Designing a minibinder against a DUF433 domain-containing protein from Halobacteria

Target sequence: MTTIVSDQDTRSGSPRIEGTRITVLDIKRRVVDNDDDPHVVAGEYDLSVSDVFYALSYYYDHREEFQAHERDAERRRRDGEQRTRERLGLANDRGESAEEAD

Starting binder: MSRQIEIIARDKKTKKPIFAVDIEIFPDFAVVEAIRGDDEIFEKIENIVYDKLIETGLGKISVDELVKEIAELLKKELSEIFKGFEFEVYID

A model of the two together, with the target as the first chain:
């Protein structure tokens, strides 16, 4: 029987198949977004086809929660990109005193 | 396109997490998400990740190679800090 679990310290709390690190979103992205064959996805993740379809059903039953998670992830990516850009700017400012050979 | 590194340290007896961070690596930027633990350790992790990204990332090597190099460096640099704990570094 397929069980979906979540805990904050594994895959950032993303719901996953118990006993694996494979998340519901991993499966949704492969099967729904990329249109991959569920049987191929199951084989690659060492899951049953039942596990794959159960995860997809779970996604649609909790769609709003997943969509909120995806919005938060998108915001964190934008913040991370901005933070990286700022770090590059700080590295350039420090280059005057360190004389970079690169 | 991106790869993730998850780092967790747990108390050996209780198995409760005392430190956790999630790192997403792109060719030209990184996202470090602090989950649990000491801010000084998160700052050390950020410095390691961004220094490595600037040194060998920015499209110069594949994301798969970059994530492996960063994970190895983090494992090495953090192992002394967490040597009393169950310390794991995962690449997802």
């Amino acid at each position: 029987m397929t069980t979906i679990v979540s805990d904050q310290d594994t895959r950032s709390g993303s719901p996953r198949i118990e006993g694996t690190r494979i998340t519901v979103l991993d499966i949704k992205r492969r099967v729904v977004d990329n249109d991959d064959d569920p049987h191929v996805v199951a084989g690659e993740y060492d899951l049953s086809v039942s596990d794959v379809f159960y995860a997809l059903s779970y996604y649609y039953d909790h769609r709003e929660e997943f969509q909120a998670h995806e919005r938060d992830a998108e915001r964190r990516r934008r913040d991370g990109e901005q933070r990286t850009r700022e770090r590059l700017g700080l590295a350039n400012d420090r280059g005057e005193s360190a004389e970079e050979a690169d | 396109m991106s790869r993730q590194i998850e780092i967790i340290a747990r108390d050996k007896k209780t198995k409760k997490p005392i430190f956790a961070v999630d790192i997403e690596i792109f060719p030209d930027f990184a996202v470090v998400e602090a989950i649990r633990g000491d801010d000084e350790i998160f700052e050390k992790i950020e410095n390691i990740v961004y220094d490595k990204l600037i040194e060998t990332g920015l499209g110069k090597i594949s994301v798969d190679e970059l994530v492996k190099e960063i994970a190895e460096l983090l494992k090495k640099e953090l192992s002394e800090i967490f040597k009393g704990f169950e310390f794991e570094v995962y690449i997802d």

All structures here, and all verdicts on whether a change helps, hurts or leaves binding alone, are computed rather than measured.

The first mutant has leucine in place of Ile54, a residue in the binder's first helix that rests against the target's Leu88. The change is predicted to be harmless but no help. Leucine keeps the same contact, and the starting design remains the template, the best design so far on which each mutant is built.

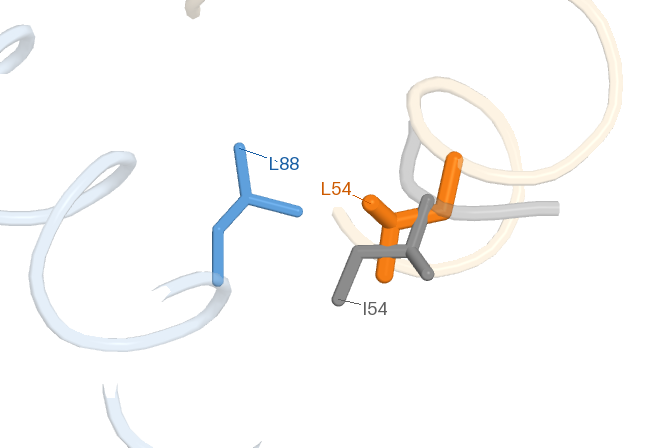
Leucine in place of Ile54 beside target Leu88, with the old side chain gray, the new one orange and the target blue. Here and below, any dashes link polar atoms that lie close in one sampled model; a bond that most other predictions lack is treated as absent in the text.

Next comes lysine in place of Ile54, again facing target Leu88. This comes out ahead in the prediction and becomes the template. Lysine still meets Leu88, while elsewhere binder Gln4 gains a hydrogen bond to target Arg11 and binder Arg10 a salt bridge to target Asp9. Lysine's carbon chain may preserve the nonpolar contact while its charged tip stays in water.

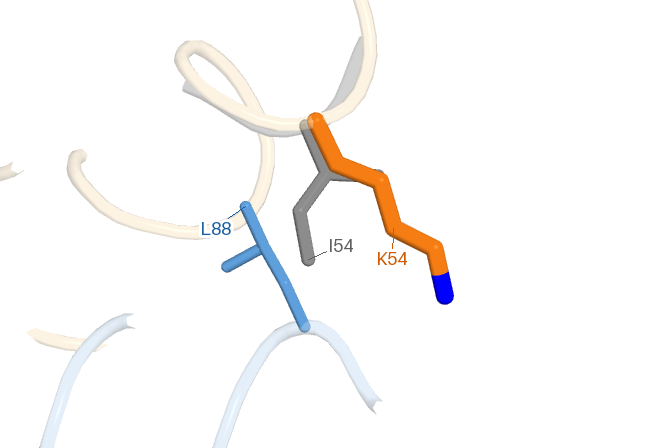
Lysine in place of Ile54, beside target Leu88.

Aspartate in place of Gly84 alters a binder loop position with no lasting target contact. The prediction is about even, so the template stays. Aspartate does not engage the target either, and the contact shifts elsewhere bring no net benefit.

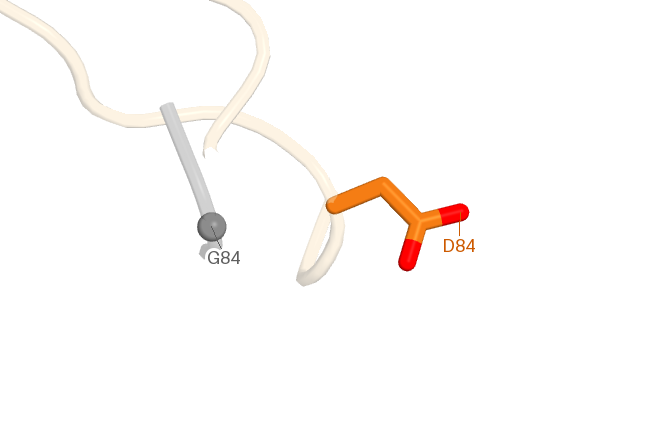
Aspartate in place of Gly84, with the old binder overlaid on the new pose.

Serine in place of Tyr50 changes a first-helix residue lying against the target's helical Thr84, Arg87 and Leu88. The result is a predicted loss, and tyrosine stays. Serine reaches only Arg87. It is probably too small to cover this surface, and a new salt bridge from binder Glu43 to target Arg87 does not compensate.

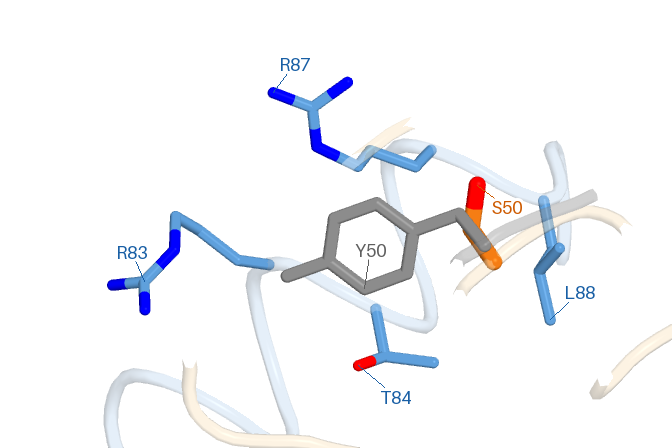
Serine in place of Tyr50, with target Arg83, Thr84, Arg87 and Leu88.

On the binder's second strand, glutamine goes in place of Ala20, which has no consistent partner on the target. This is predicted to strengthen binding and joins the template. Glutamine hydrogen-bonds to the backbone of target Gln8 and leans on Asp9, so its length apparently spans a gap that alanine cannot.

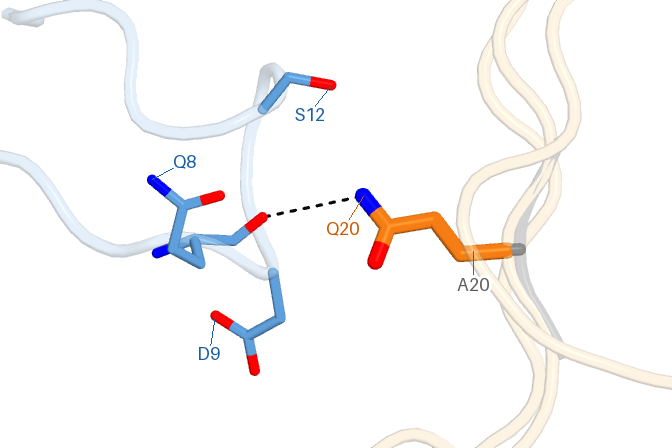
Glutamine in place of Ala20, with target Gln8, Asp9 and Ser12.

Glutamate in place of Gln4 alters a first-strand residue that hydrogen-bonds to target Arg11. It is computed to be neutral and is not kept. A salt bridge replaces the hydrogen bond, while binder Gln20 slips off target Asp9. The two ways of holding this arginine may be worth about the same.

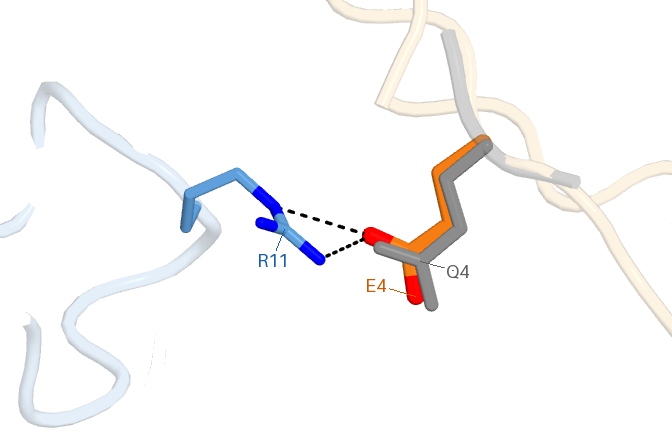
Glutamate in place of Gln4, beside target Arg11.

Valine in place of Ile45 shortens a first-helix side chain that has no stable contact with the target. The mutant comes out level in the prediction, leaving the template unchanged. Valine also stays out of the interface, which likely explains the tie.

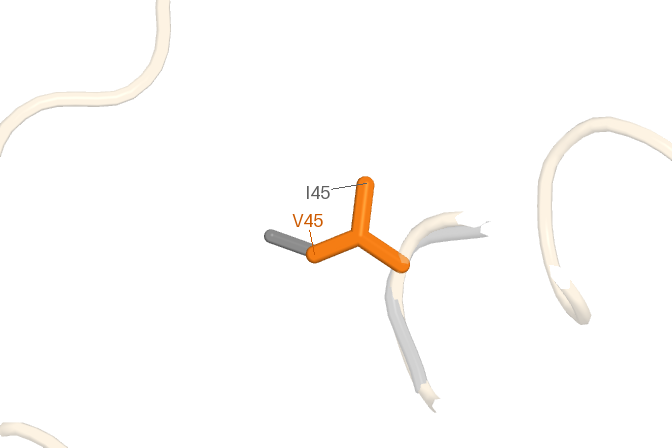
Valine in place of the binder's Ile45.

The next mutant combines serine in place of Met1, aspartate in place of Gln4, methionine in place of Tyr50 and isoleucine in place of Lys54. In the template, Met1 grazes target Asn34, Gln4 bonds to target Arg11, Tyr50 covers target Thr84, Arg87 and Leu88, and Lys54 meets that same leucine. The set is predicted to be very harmful and is dropped. Ser1 and Asp4 hold nothing on the target, whereas Met50 and Ile54 keep the old partners. Aspartate may be too short for Arg11, and isoleucine undoes an earlier gain, but no single change can be blamed.

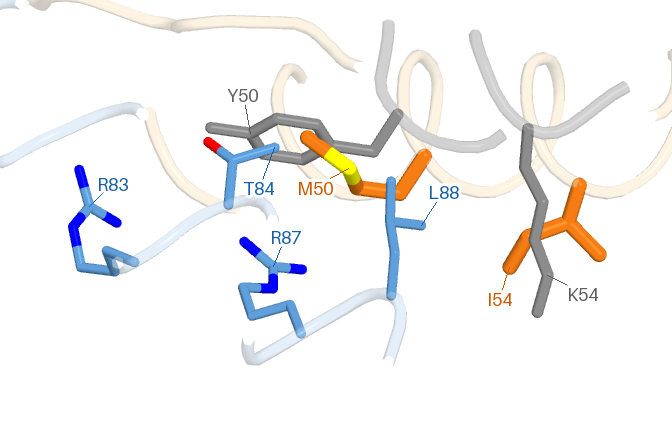
Methionine in place of Tyr50 and isoleucine in place of Lys54, with target Arg83, Thr84, Arg87 and Leu88.

Another combination has asparagine in place of Met1, tyrosine in place of Asp28, aspartate in place of Glu88 and valine in place of Ile91. Met1 grazes target Asn34, the loop residue Asp28 sits near target Glu81, and the other two, on the fourth strand, have no regular target contact. Together they are computed to be favorable, and all four enter the template. Tyr28 just brushes target Thr84, and the other new residues stay clear. Binder Glu6 gains hydrogen bonds to target Ser12 and binder Glu33 settles against target Arg76, though binder Arg10 and Gln20 let go of target Asp9. Relief of repulsion between Asp28 and Glu81 is a plausible reason, but no mutant isolates it.

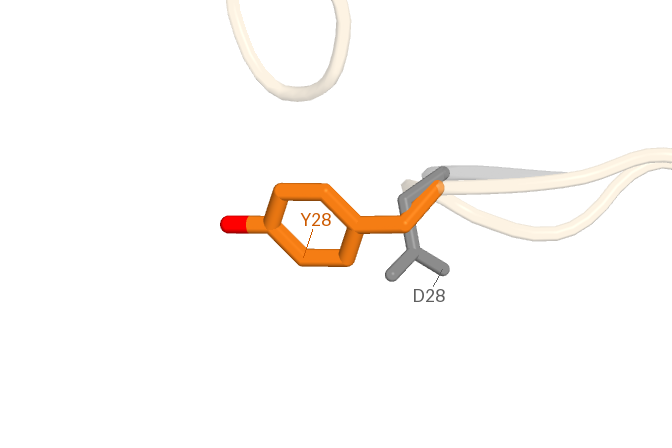
Tyrosine in place of the binder's Asp28.

Leucine in place of Phe26 swaps out a second-strand ring that lies against target Arg77. The prediction shows little difference, and phenylalanine stays. Leucine only skims the arginine, while binder Arg10 regains its salt bridge to target Asp9. The full ring contact therefore seems dispensable.

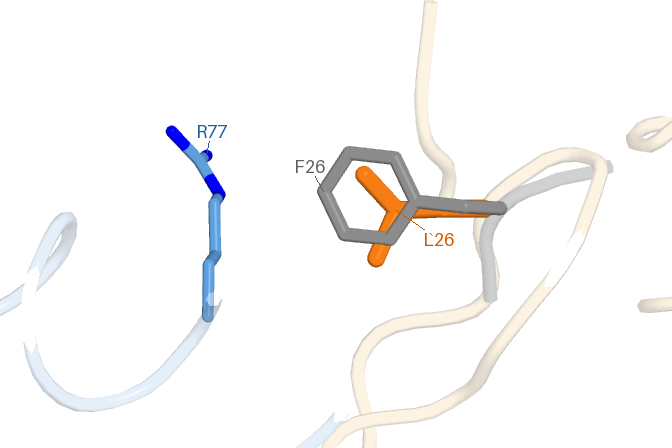
Leucine in place of Phe26, beside target Arg77.

In the binder's first helix, methionine goes in place of Leu53, which lightly touches target Thr84 and Leu88. This is predicted to be harmless, without earning a place in the template. Methionine makes only glancing contact with Leu88, suggesting a peripheral position.

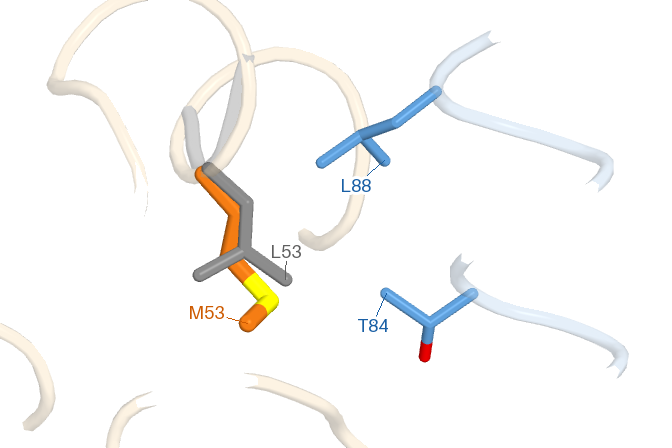
Methionine in place of Leu53, with target Thr84 and Leu88.

Tryptophan in place of Tyr50 enlarges a ring that now spans target Arg83, Thr84, Arg87 and Leu88. It is predicted to weaken binding and is not kept. Tryptophan retains only Thr84 and Arg87, and binder Val31 and Glu33 no longer nestle against target Arg76. Since serine also falls behind, shape probably matters more here than sheer size.

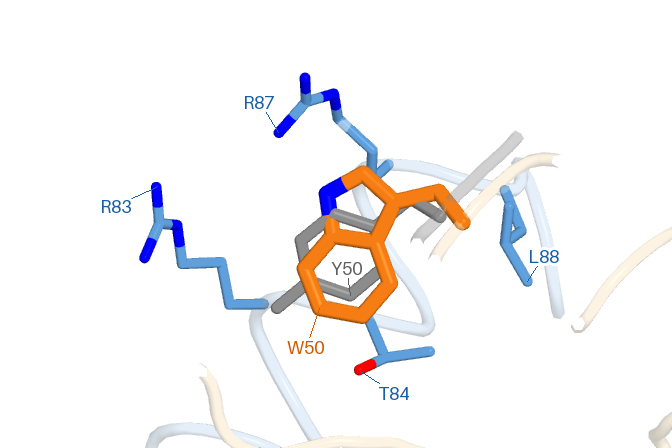
Tryptophan in place of Tyr50, with target Arg83, Thr84, Arg87 and Leu88.

Next, glutamate in place of Gln4 comes with glycine in place of Phe26, glutamate in place of Arg36 and proline in place of Ser62. Gln4 bonds to target Arg11, Phe26 lies against target Arg77, Arg36 on the third strand pairs with target Asp9, and the loop residue Ser62 has no target partner. The mutant comes out far behind in the prediction and is discarded. Glu4 forms a salt bridge with Arg11, but the other three make no lasting contact, and binder Glu6 loses its bonds to target Ser12. Glu4 alone was neutral earlier, so suspicion falls on the missing side chain at 26, the reversed charge at 36 or backbone strain from proline.

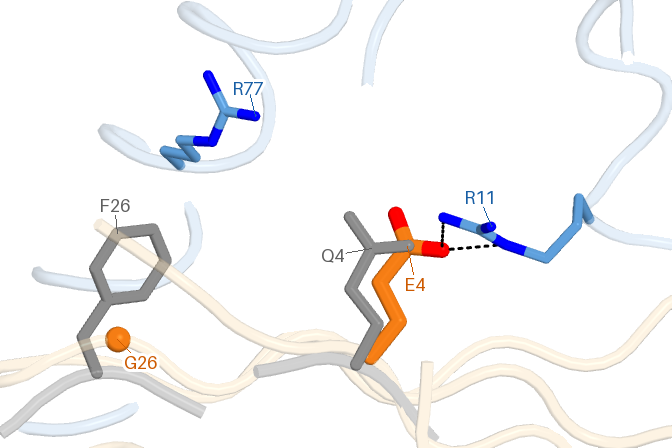
Glutamate in place of Gln4 and glycine in place of Phe26, with target Arg11 and Arg77.

Glutamate in place of Gln4 appears again, now with lysine in place of Phe29, tyrosine in place of Arg36 and isoleucine in place of Leu53. Gln4 and Arg36 hold target Arg11 and Asp9 respectively, Phe29 on the third strand sits against target Arg77, Glu81 and Thr84, and Leu53 brushes target Thr84 and Leu88. The predicted loss is large, so the template stands. The complex cannot be modelled reliably, leaving no contacts to explain the result. Losing the Phe29 ring and the Arg36 salt bridge could both contribute.

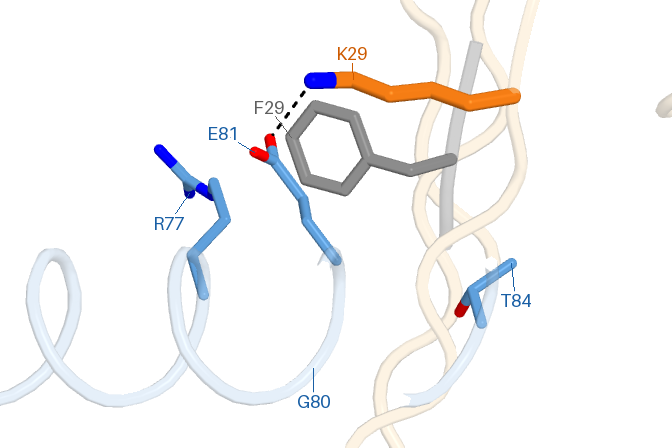
Lysine in place of Phe29, with target Arg77, Gly80, Glu81 and Thr84.

Another mutant carries asparagine in place of Asp22, glutamate in place of Phe26, aspartate in place of Val31 and methionine in place of Lys54. Asp22 on the second strand hydrogen-bonds to target Ser12, Phe26 touches target Arg77, Val31 on the third strand touches target Arg76 and Arg77, and Lys54 meets target Leu88. This is computed to be strongly unfavorable and is set aside. No trustworthy bound arrangement emerges, so any reason is a guess. Acids might seem natural partners for arginines, but positions 26 and 31 may serve mainly as nonpolar surfaces for those long side chains to lie on.

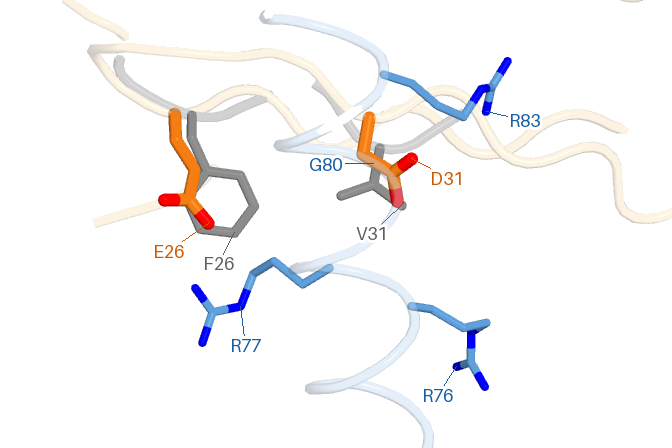
Aspartate in place of Val31 and glutamate in place of Phe26, with target Arg76, Arg77, Gly80 and Arg83.

Aspartate in place of Glu6 shortens an acid on the binder's first strand. Glu6 lies against target Arg11, hydrogen-bonds to its backbone and to both the backbone and side chain of target Ser12, and forms a salt bridge with target Arg21. The change is predicted to be harmful, and glutamate stays. Aspartate keeps only the salt bridge, and binder Pro17 loses touch with target Asp9. With the charge unchanged, lost reach is the likely cause.

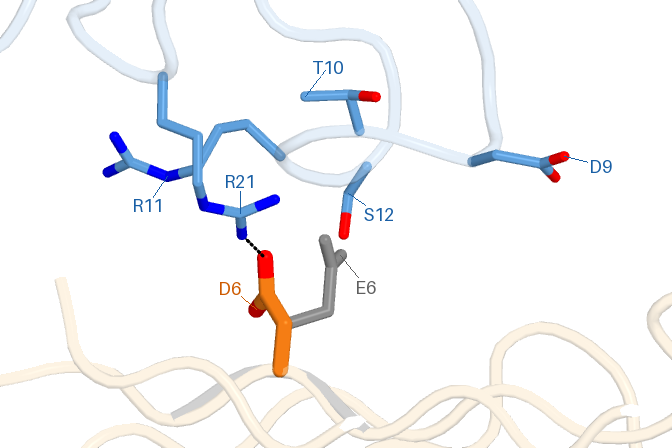
Aspartate in place of Glu6, with target Asp9, Thr10, Arg11, Ser12 and Arg21.

The best design overall carries Asn1, Gln20, Tyr28, Lys54, Asp88 and Val91, and comes out far ahead of the start in the prediction, with a confidently modelled interface.

Its sequence is: NSRQIEIIARDKKTKKPIFQVDIEIFPYFAVVEAIRGDDEIFEKIENIVYDKLKETGLGKISVDELVKEIAELLKKELSEIFKGFEFDVYVD

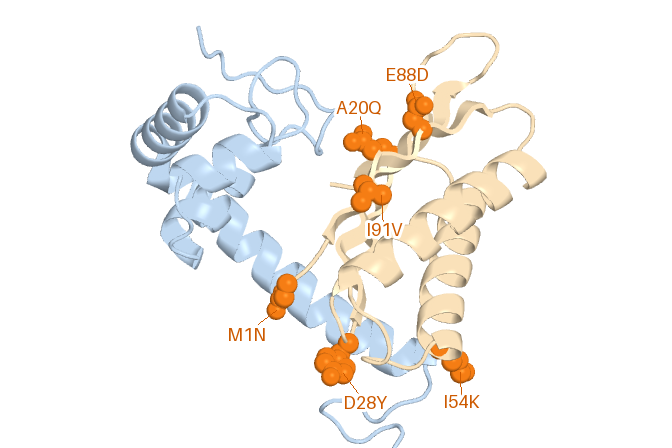
The final complex, with the target pale blue, the binder pale orange and side chains that differ from the start as orange spheres.

At the target's loop residues Gln8 to Ser12 and Arg21, the predictions favor polar binder side chains with enough reach: glutamate at 6, glutamine at 20, and glutamine or glutamate at 4. Binder Asp22, Arg36 and Asp92 add to that modelled network, though none is tested alone.

Along the target's helical stretch from Arg76 to Leu88, they favor tyrosine at binder position 50 and lysine at 54. They also appear to favor nonpolar side chains at 26, 29 and 31, with binder Glu24, Glu33 and Glu46 pairing with the arginines. They argue against shortening Glu6 or trading Tyr50 for serine or tryptophan. More tentatively, since the evidence comes from combined changes, they argue against stripping or charging the nonpolar patch, giving up Arg36, or leaving an acid near target Glu81.